The target was a nuclear transport factor 2 family protein from Actinomycetota.

Target sequence: MRSDDLKALREQVVRTHMQSENTQQFDETIGTFSHPYYELVATGEVFDGEQAVRDYYRASRAATPDQRNELIAMHSTDDAVIVEFWLRGTPAGSARGFECRMIAIFEFDGERIVSERVYWDRQTIRRQLLGT

Starting nanobody, numbered sequentially along the chain: QVQLQESGGGLVQAGGSLRLSCAVSGISFRIRYNYWYRQAPGKQRELVAIIEDDGDTDYADSAKGRFTISRDNTKNTVYLQMDNLKPEDTAVYYCNAVKGVASYWGQGTQVTVSS

Here is the predicted structure of the unmutated complex.
């Protein structure tokens, strides 16, 4: 497969991954990984393996049922797809929601994601939820 | 099994003080975040104060300067010191502990501030 073709394929895999999160089709989301591995860089939390990542998705939507990503930009390197996106949500029962710009790095082996790392400004979410 | 138990609520006159406690059991101090929320009659629950595992704290504007969140790791207990209380502080106060996206709640303690 040509390098440009592989990058295009990987970008489509990432779009599928992100879209499936919005529709809560987590079997599809998990299927984009070869081995699910998810890191929340702002907190240092790691979810390693299918069950851990699936539990993370389930707990995340219990905490913020209306959570939604909106893609802003996508950049490909030889081994990774990097996305900038909005994450929006309202914690269950909360008077206030949040909207935060984020970066995710999807590392690939062939056509499958081998790790996802997410970066965000945690202080921005805190201020929004506190109303400051 | 993680359990949170709030105490320290009650009736107090405006200008008074209360100290809420939240005893956390069934988990080590690997909890990342502890929160106090409150829910006033007819309103949705709002975040009032945050303490992180590194001791960093933050407050809603309505609480800043009057409320202090703290944690005693030896007792596995989170506190909310509430000073200069106002009638608008009347609410059920809930303790919340978070690790990752796992979220644990207490049953709440009533705070009533009379004018």
């Amino acid at each position: 497969m040509r390098s440009d073709d592989l990058k295009a394929l990987r970008e489509q895999v990432v779009r599928t991954h992100m879209q499936s999160e919005n529709t809560q089709q987590f079997d599809e989301t998990i299927g984009t990984f070869s081995h699910p591995y998810y890191e929340l860089v702002a907190t240092g939390e790691v979810f390693d393996g299918e069950q851990a990542v699936r539990d993370y998705y389930r707990a995340s939507r219990a905490a913020t049922p209306d959570q939604r990503n909106e893609l802003i930009a996508m950049h490909s390197t030889d081994d990774a797809v990097i996305v900038e996106f909005w994450l929006r949500g309202t914690p269950a029962g909360s008077a206030r929601g949040f909207e935060c710009r984020m970066i995710a790095i999807f590392e690939f082996d062939g056509e499958r994601i081998v790790s996802e790392r997410v970066y965000w400004d945690r202080q921005t979410i805190r201020r929004q939820l506190l109303g400051t | 099994q993680v359990q949170l138990q709030e105490s320290g609520g009650g009736l107090v006159q405006a200008g008074g003080s209360l100290r809420l406690s939240c005893a956390v059991s069934g988990i080590s101090f690997r909890i990342r975040y502890n929160y106090w929320y409150r829910q006033a009659p007819g309103k949705q629950r709002e975040l009032v104060a945050i303490i992180e595992d590194d001791g960093d704290t933050d407050y809603a504007d309505s609480a800043k300067g009057r409320f202090t969140i703290s944690r005693d790791n030896t007792k596995n207990t989170v506190y909310l010191q509430m000073d200069n209380l106002k009638p608008e502080d009347t609410a059920v106060y809930y303790c919340n502990a978070v690790k990752g996206v796992a979220s644990y709640w207490g049953q709440g303690t009533q705070v009533t501030v009379s004018s």

Nothing was measured in a laboratory, and every structure and outcome was a computed prediction.

The first candidate carried I50F in CDR2, where isoleucine rested against target R126 and L130. It ranked far worse than the start and could not be placed reliably on the target, perhaps because the site had no room for a rigid ring.

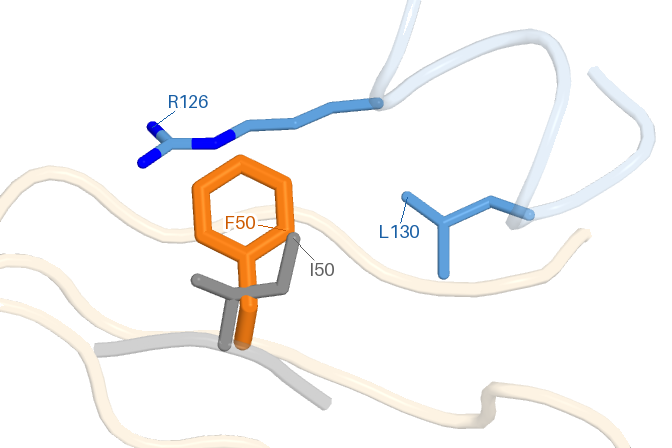
I50F beside target R126 and L130, with the old side chain gray, the new one orange and target residues blue. Only one of the repeated predictions is pictured each time, with dashes for its possible hydrogen bonds; only those that persist from model to model count as bonds in the text.

D58G removed a CDR2 aspartate that lay against target R126 and L130 and formed a salt bridge with the arginine. Predicted affinity was essentially unchanged. Glycine only grazed both residues, so the bridge appeared dispensable, possibly because binder E52 and D56 also paired with that arginine.

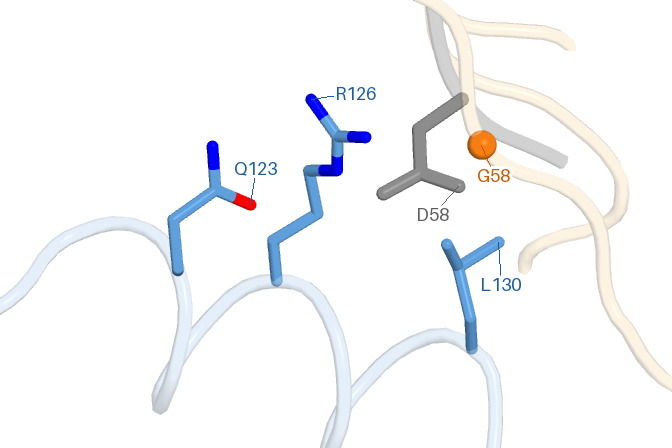
D58G with target Q123, R126 and L130.

In CDR1, Y33H replaced a tyrosine that packed against and hydrogen-bonded to target R122. The candidate scored level with the start. Histidine kept the hydrogen bond, which may have made the smaller ring an adequate substitute.

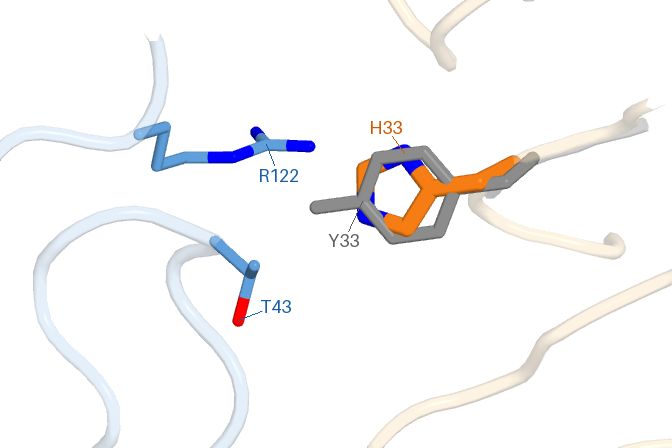
Y33H with target T43 and R122.

T57V altered a CDR2 threonine that only brushed target R126. The ranking hardly moved. Valine was equally peripheral, suggesting that the hydroxyl had contributed little.

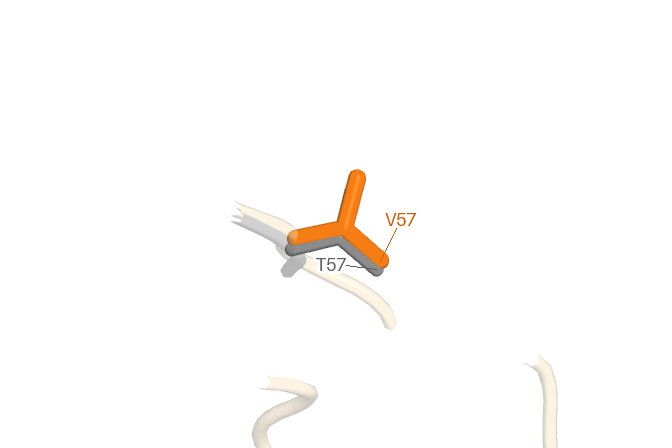
T57V, with no target residue near enough to draw.

R32P exchanged a CDR1 arginine that hydrogen-bonded to the backbone of target T43. Predicted affinity was higher, and the candidate became the running best. Proline made no persistent contact, and binder Y33 lost its hydrogen bond to target R122. The contacts therefore did not explain the gain, although proline may have restrained the loop in a useful shape.

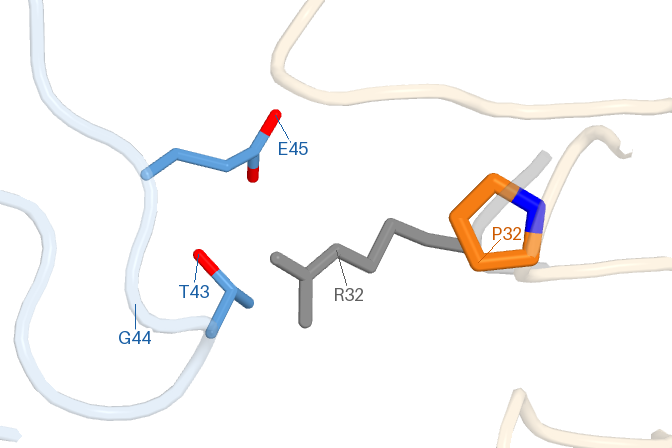
R32P with target T43, G44 and E45.

The next candidate combined I50L, at the contact with target R126 and L130, and D56W, at a CDR2 salt bridge to R126. It scored far below the running best, with no dependable binding geometry. Trading a charge for a bulky indole was plausibly the more disruptive change, but this pair could not separate the two.

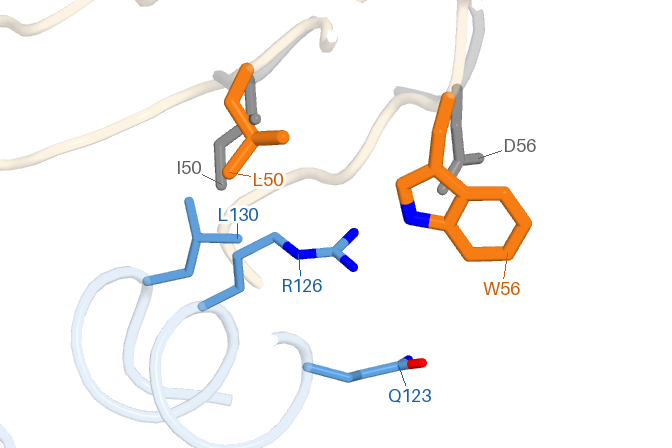
I50L and D56W with target Q123, R126 and L130.

Y33L and I50H together changed the tyrosine lying against target T43 and R122 and the isoleucine against R126 and L130. The ranking fell sharply, and the nanobody's placement became uncertain. Either losing the ring at position 33 or adding a polar ring at position 50 could have been responsible.

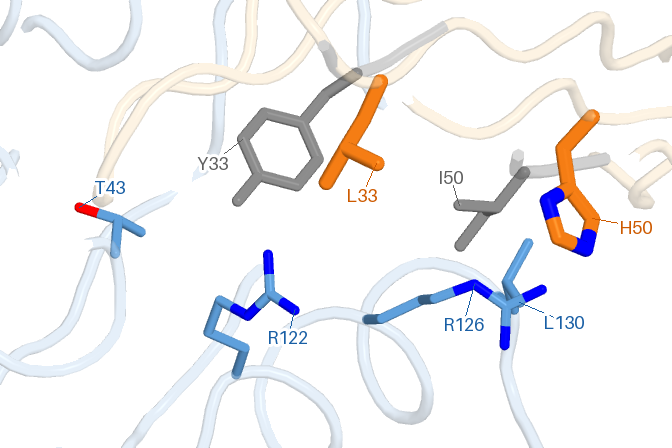
Y33L and I50H with target T43, R122, R126 and L130.

Y59N changed a CDR2 residue that skimmed target L130 and T132, while V101S changed a CDR3 valine nestled against target Y56, A59 and S60. The pair was expected to hurt binding. Asparagine remained marginal, serine kept Y56 and A59 but lost S60, and binder E52 gained packing against target R126. The cost may have come from a poorly satisfied serine hydroxyl or from losing the tyrosine's support of CDR2.

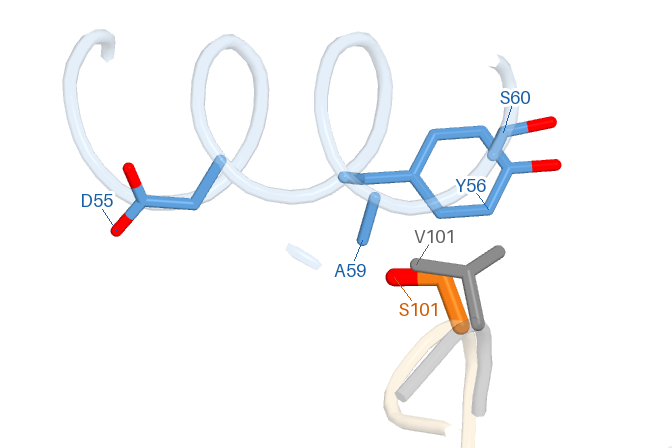
V101S with target D55, Y56, A59 and S60.

Y33R put arginine in place of the ring that met target T43 and R122. Predicted affinity was far lower. No convincing complex emerged, consistent with repulsion between the new positive charge and target R122.

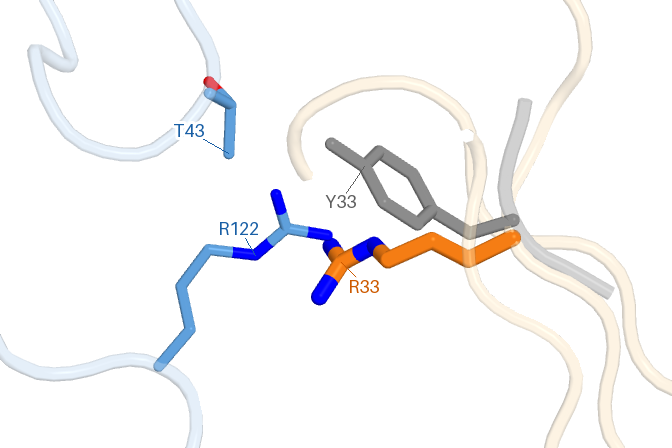
Y33R with target T43 and R122.

Two CDR1 substitutions followed: F29G, at a residue without lasting target contact, and Y33F, at the ring against target T43 and R122. This candidate ranked far better and became the running best. Glycine made no steady contact either, and phenylalanine preserved the packing. Nearby, binder R30 gained a hydrogen bond to the target T43 backbone, and binder P32 settled against target T43 and E45. The loop seemed to have reseated, though neither substitution could be credited alone.

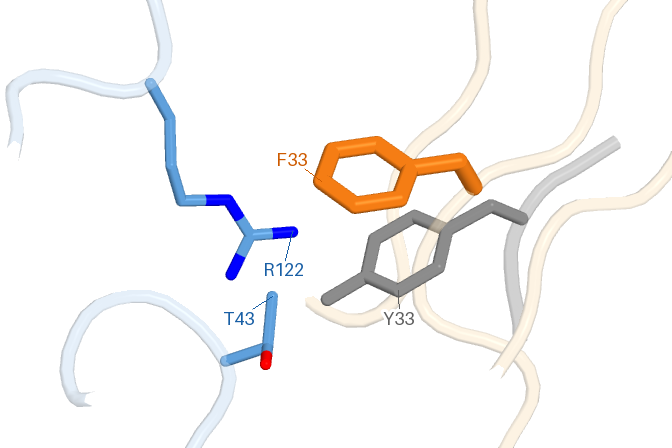
Y33F with target T43 and R122.

S28T added a methyl group to a CDR1 serine that had no stable partner on the target. It made no appreciable difference to the ranking and was not kept. Threonine likewise found no partner, which probably explained the indifference.

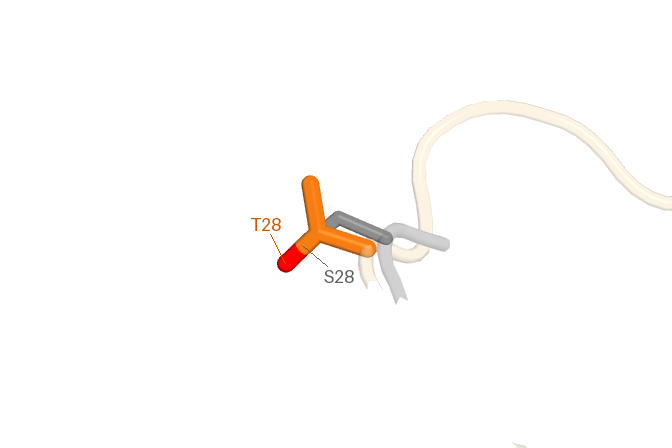
S28T, with no target residue within drawing range.

S28T was then paired with V101G, which removed the CDR3 side chain resting on target Y56, A59 and S60. The candidate scored above the running best, and both substitutions were carried forward. Glycine only lightly touched those residues and target A63, while binder S103 now packed against A63. Since S28T alone had been neutral, V101G was the likelier cause, perhaps letting CDR3 lie differently along the target helix.

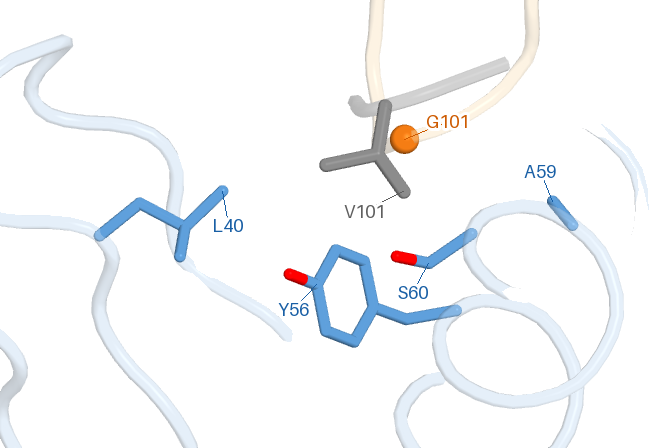
V101G with target L40, Y56, A59 and S60.

F33T and S103N replaced the ring against target T43 and R122 and the CDR3 serine against target A63. Together they were expected to hurt binding greatly. Threonine hydrogen-bonded to R122, but asparagine scarcely reached A63. Binder P32 also lost its packing on target T43 and E45, as did framework Y37 on target S94. A new hydrogen bond apparently could not offset such widespread loosening.

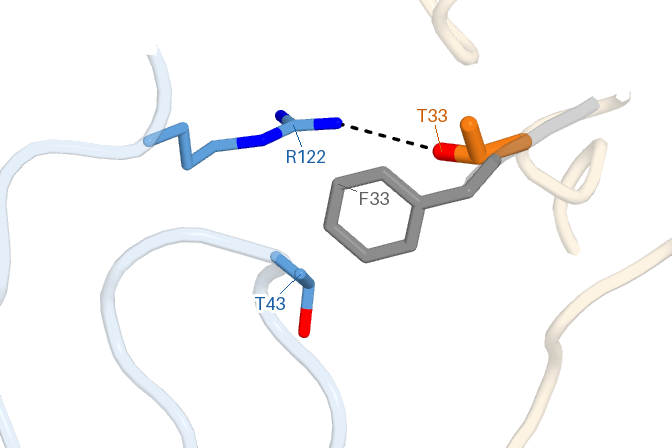
F33T with target T43 and R122.

D53W removed a CDR2 salt bridge to target R122, and G100A enlarged a CDR3 residue whose backbone hydrogen-bonded to target E45. Predicted affinity stayed about the same, so the running best stood. Tryptophan lay against target A42 and T43, while alanine kept the backbone bond and reached target F47. These gains may have been cancelled by the missing bridge and by lost packing of binder P32 on target E45 and binder D58 on target R126.

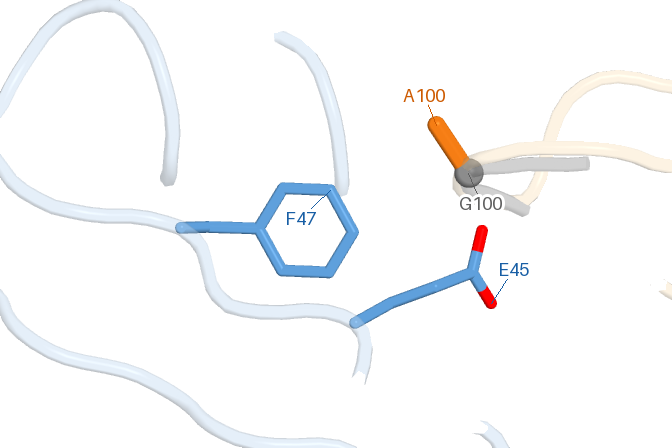
G100A with target E45 and F47.

I50L and D58G changed two CDR2 residues that contacted target R126 and L130, the aspartate also through a salt bridge to R126. The candidate ranked alongside the running best without replacing it. Leucine retained both contacts, whereas glycine merely brushed L130. A similarly sized aliphatic side chain thus seemed acceptable at position 50, pointing to D56W in the earlier pairing, albeit on a different background.

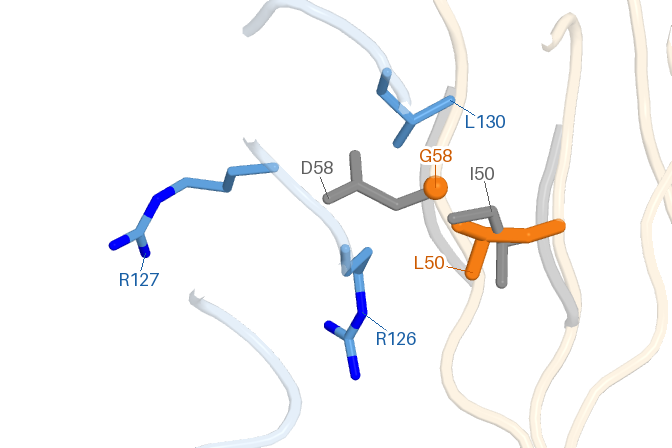
I50L and D58G with target R126, R127 and L130.

F33L replaced the ring against target T43 and R122, and K99R changed a CDR3 lysine at the fringe of target E45. The pair ranked worse. Arginine stayed at the fringe, leucine held no steady contact, and binder D53 lost its salt bridge to target R122. Loss of the flat aromatic face was the more plausible cause, though it was not isolated.

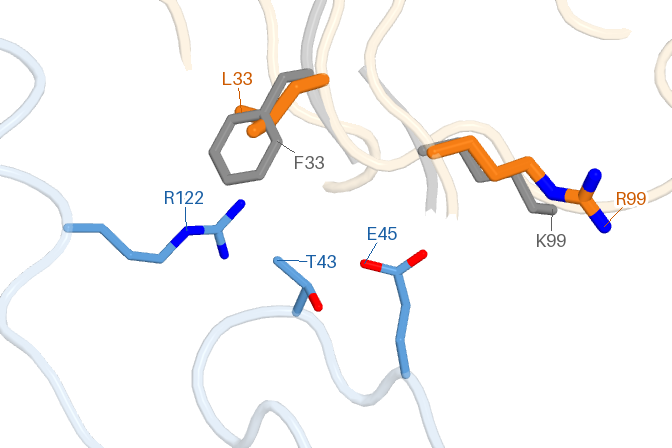
F33L and K99R with target T43, E45 and R122.

The best design overall carried S28T, F29G, R32P, Y33F and V101G. It ranked far better than the start, and its interface was predicted with confidence.

Final sequence: QVQLQESGGGLVQAGGSLRLSCAVSGITGRIPFNYWYRQAPGKQRELVAIIEDDGDTDYADSAKGRFTISRDNTKNTVYLQMDNLKPEDTAVYYCNAVKGGASYWGQGTQVTVSS

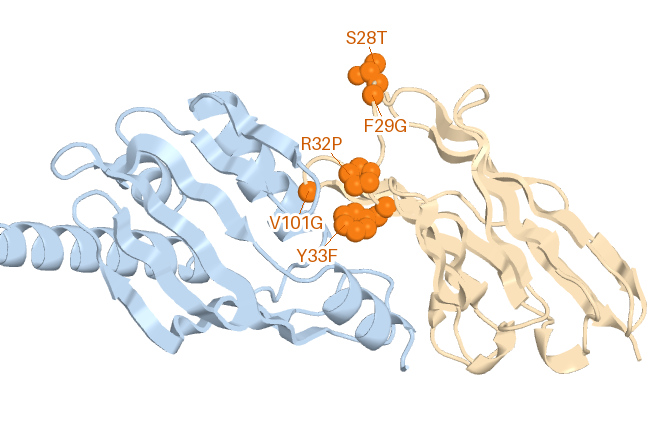
The final complex, with the target pale blue, the binder pale orange and side chains that differ from the start as orange spheres.

Taken together, the predictions favored a binder with an uncharged aromatic ring at position 33, against target T43 and R122, and proline at position 32, against target T43 and E45. The best CDR1 combined F33 with G29 and let R30 reach the target backbone. Aliphatic side chains suited the helical patch around target R126, L129 and L130, which was covered by binder L47 and by isoleucine or leucine at position 50. Acidic binder residues E52, D53 and D58 met target R122 and R126, although D58 was expendable and D53 could be traded away in a pair that added packing.

In CDR3, the predictions favored small residues, with the G100 backbone bonded to target E45, glycine at position 101 and S103 against target A63. Framework Y37, Q44, R45 and W105 engaged the target loop from G93 to A95 but were never varied. The changes to avoid were arginine at position 33 and phenylalanine at position 50. Leucine or threonine at position 33, histidine at 50, tryptophan at 56 and serine at 101 were also disfavored, though only on the evidence of paired substitutions.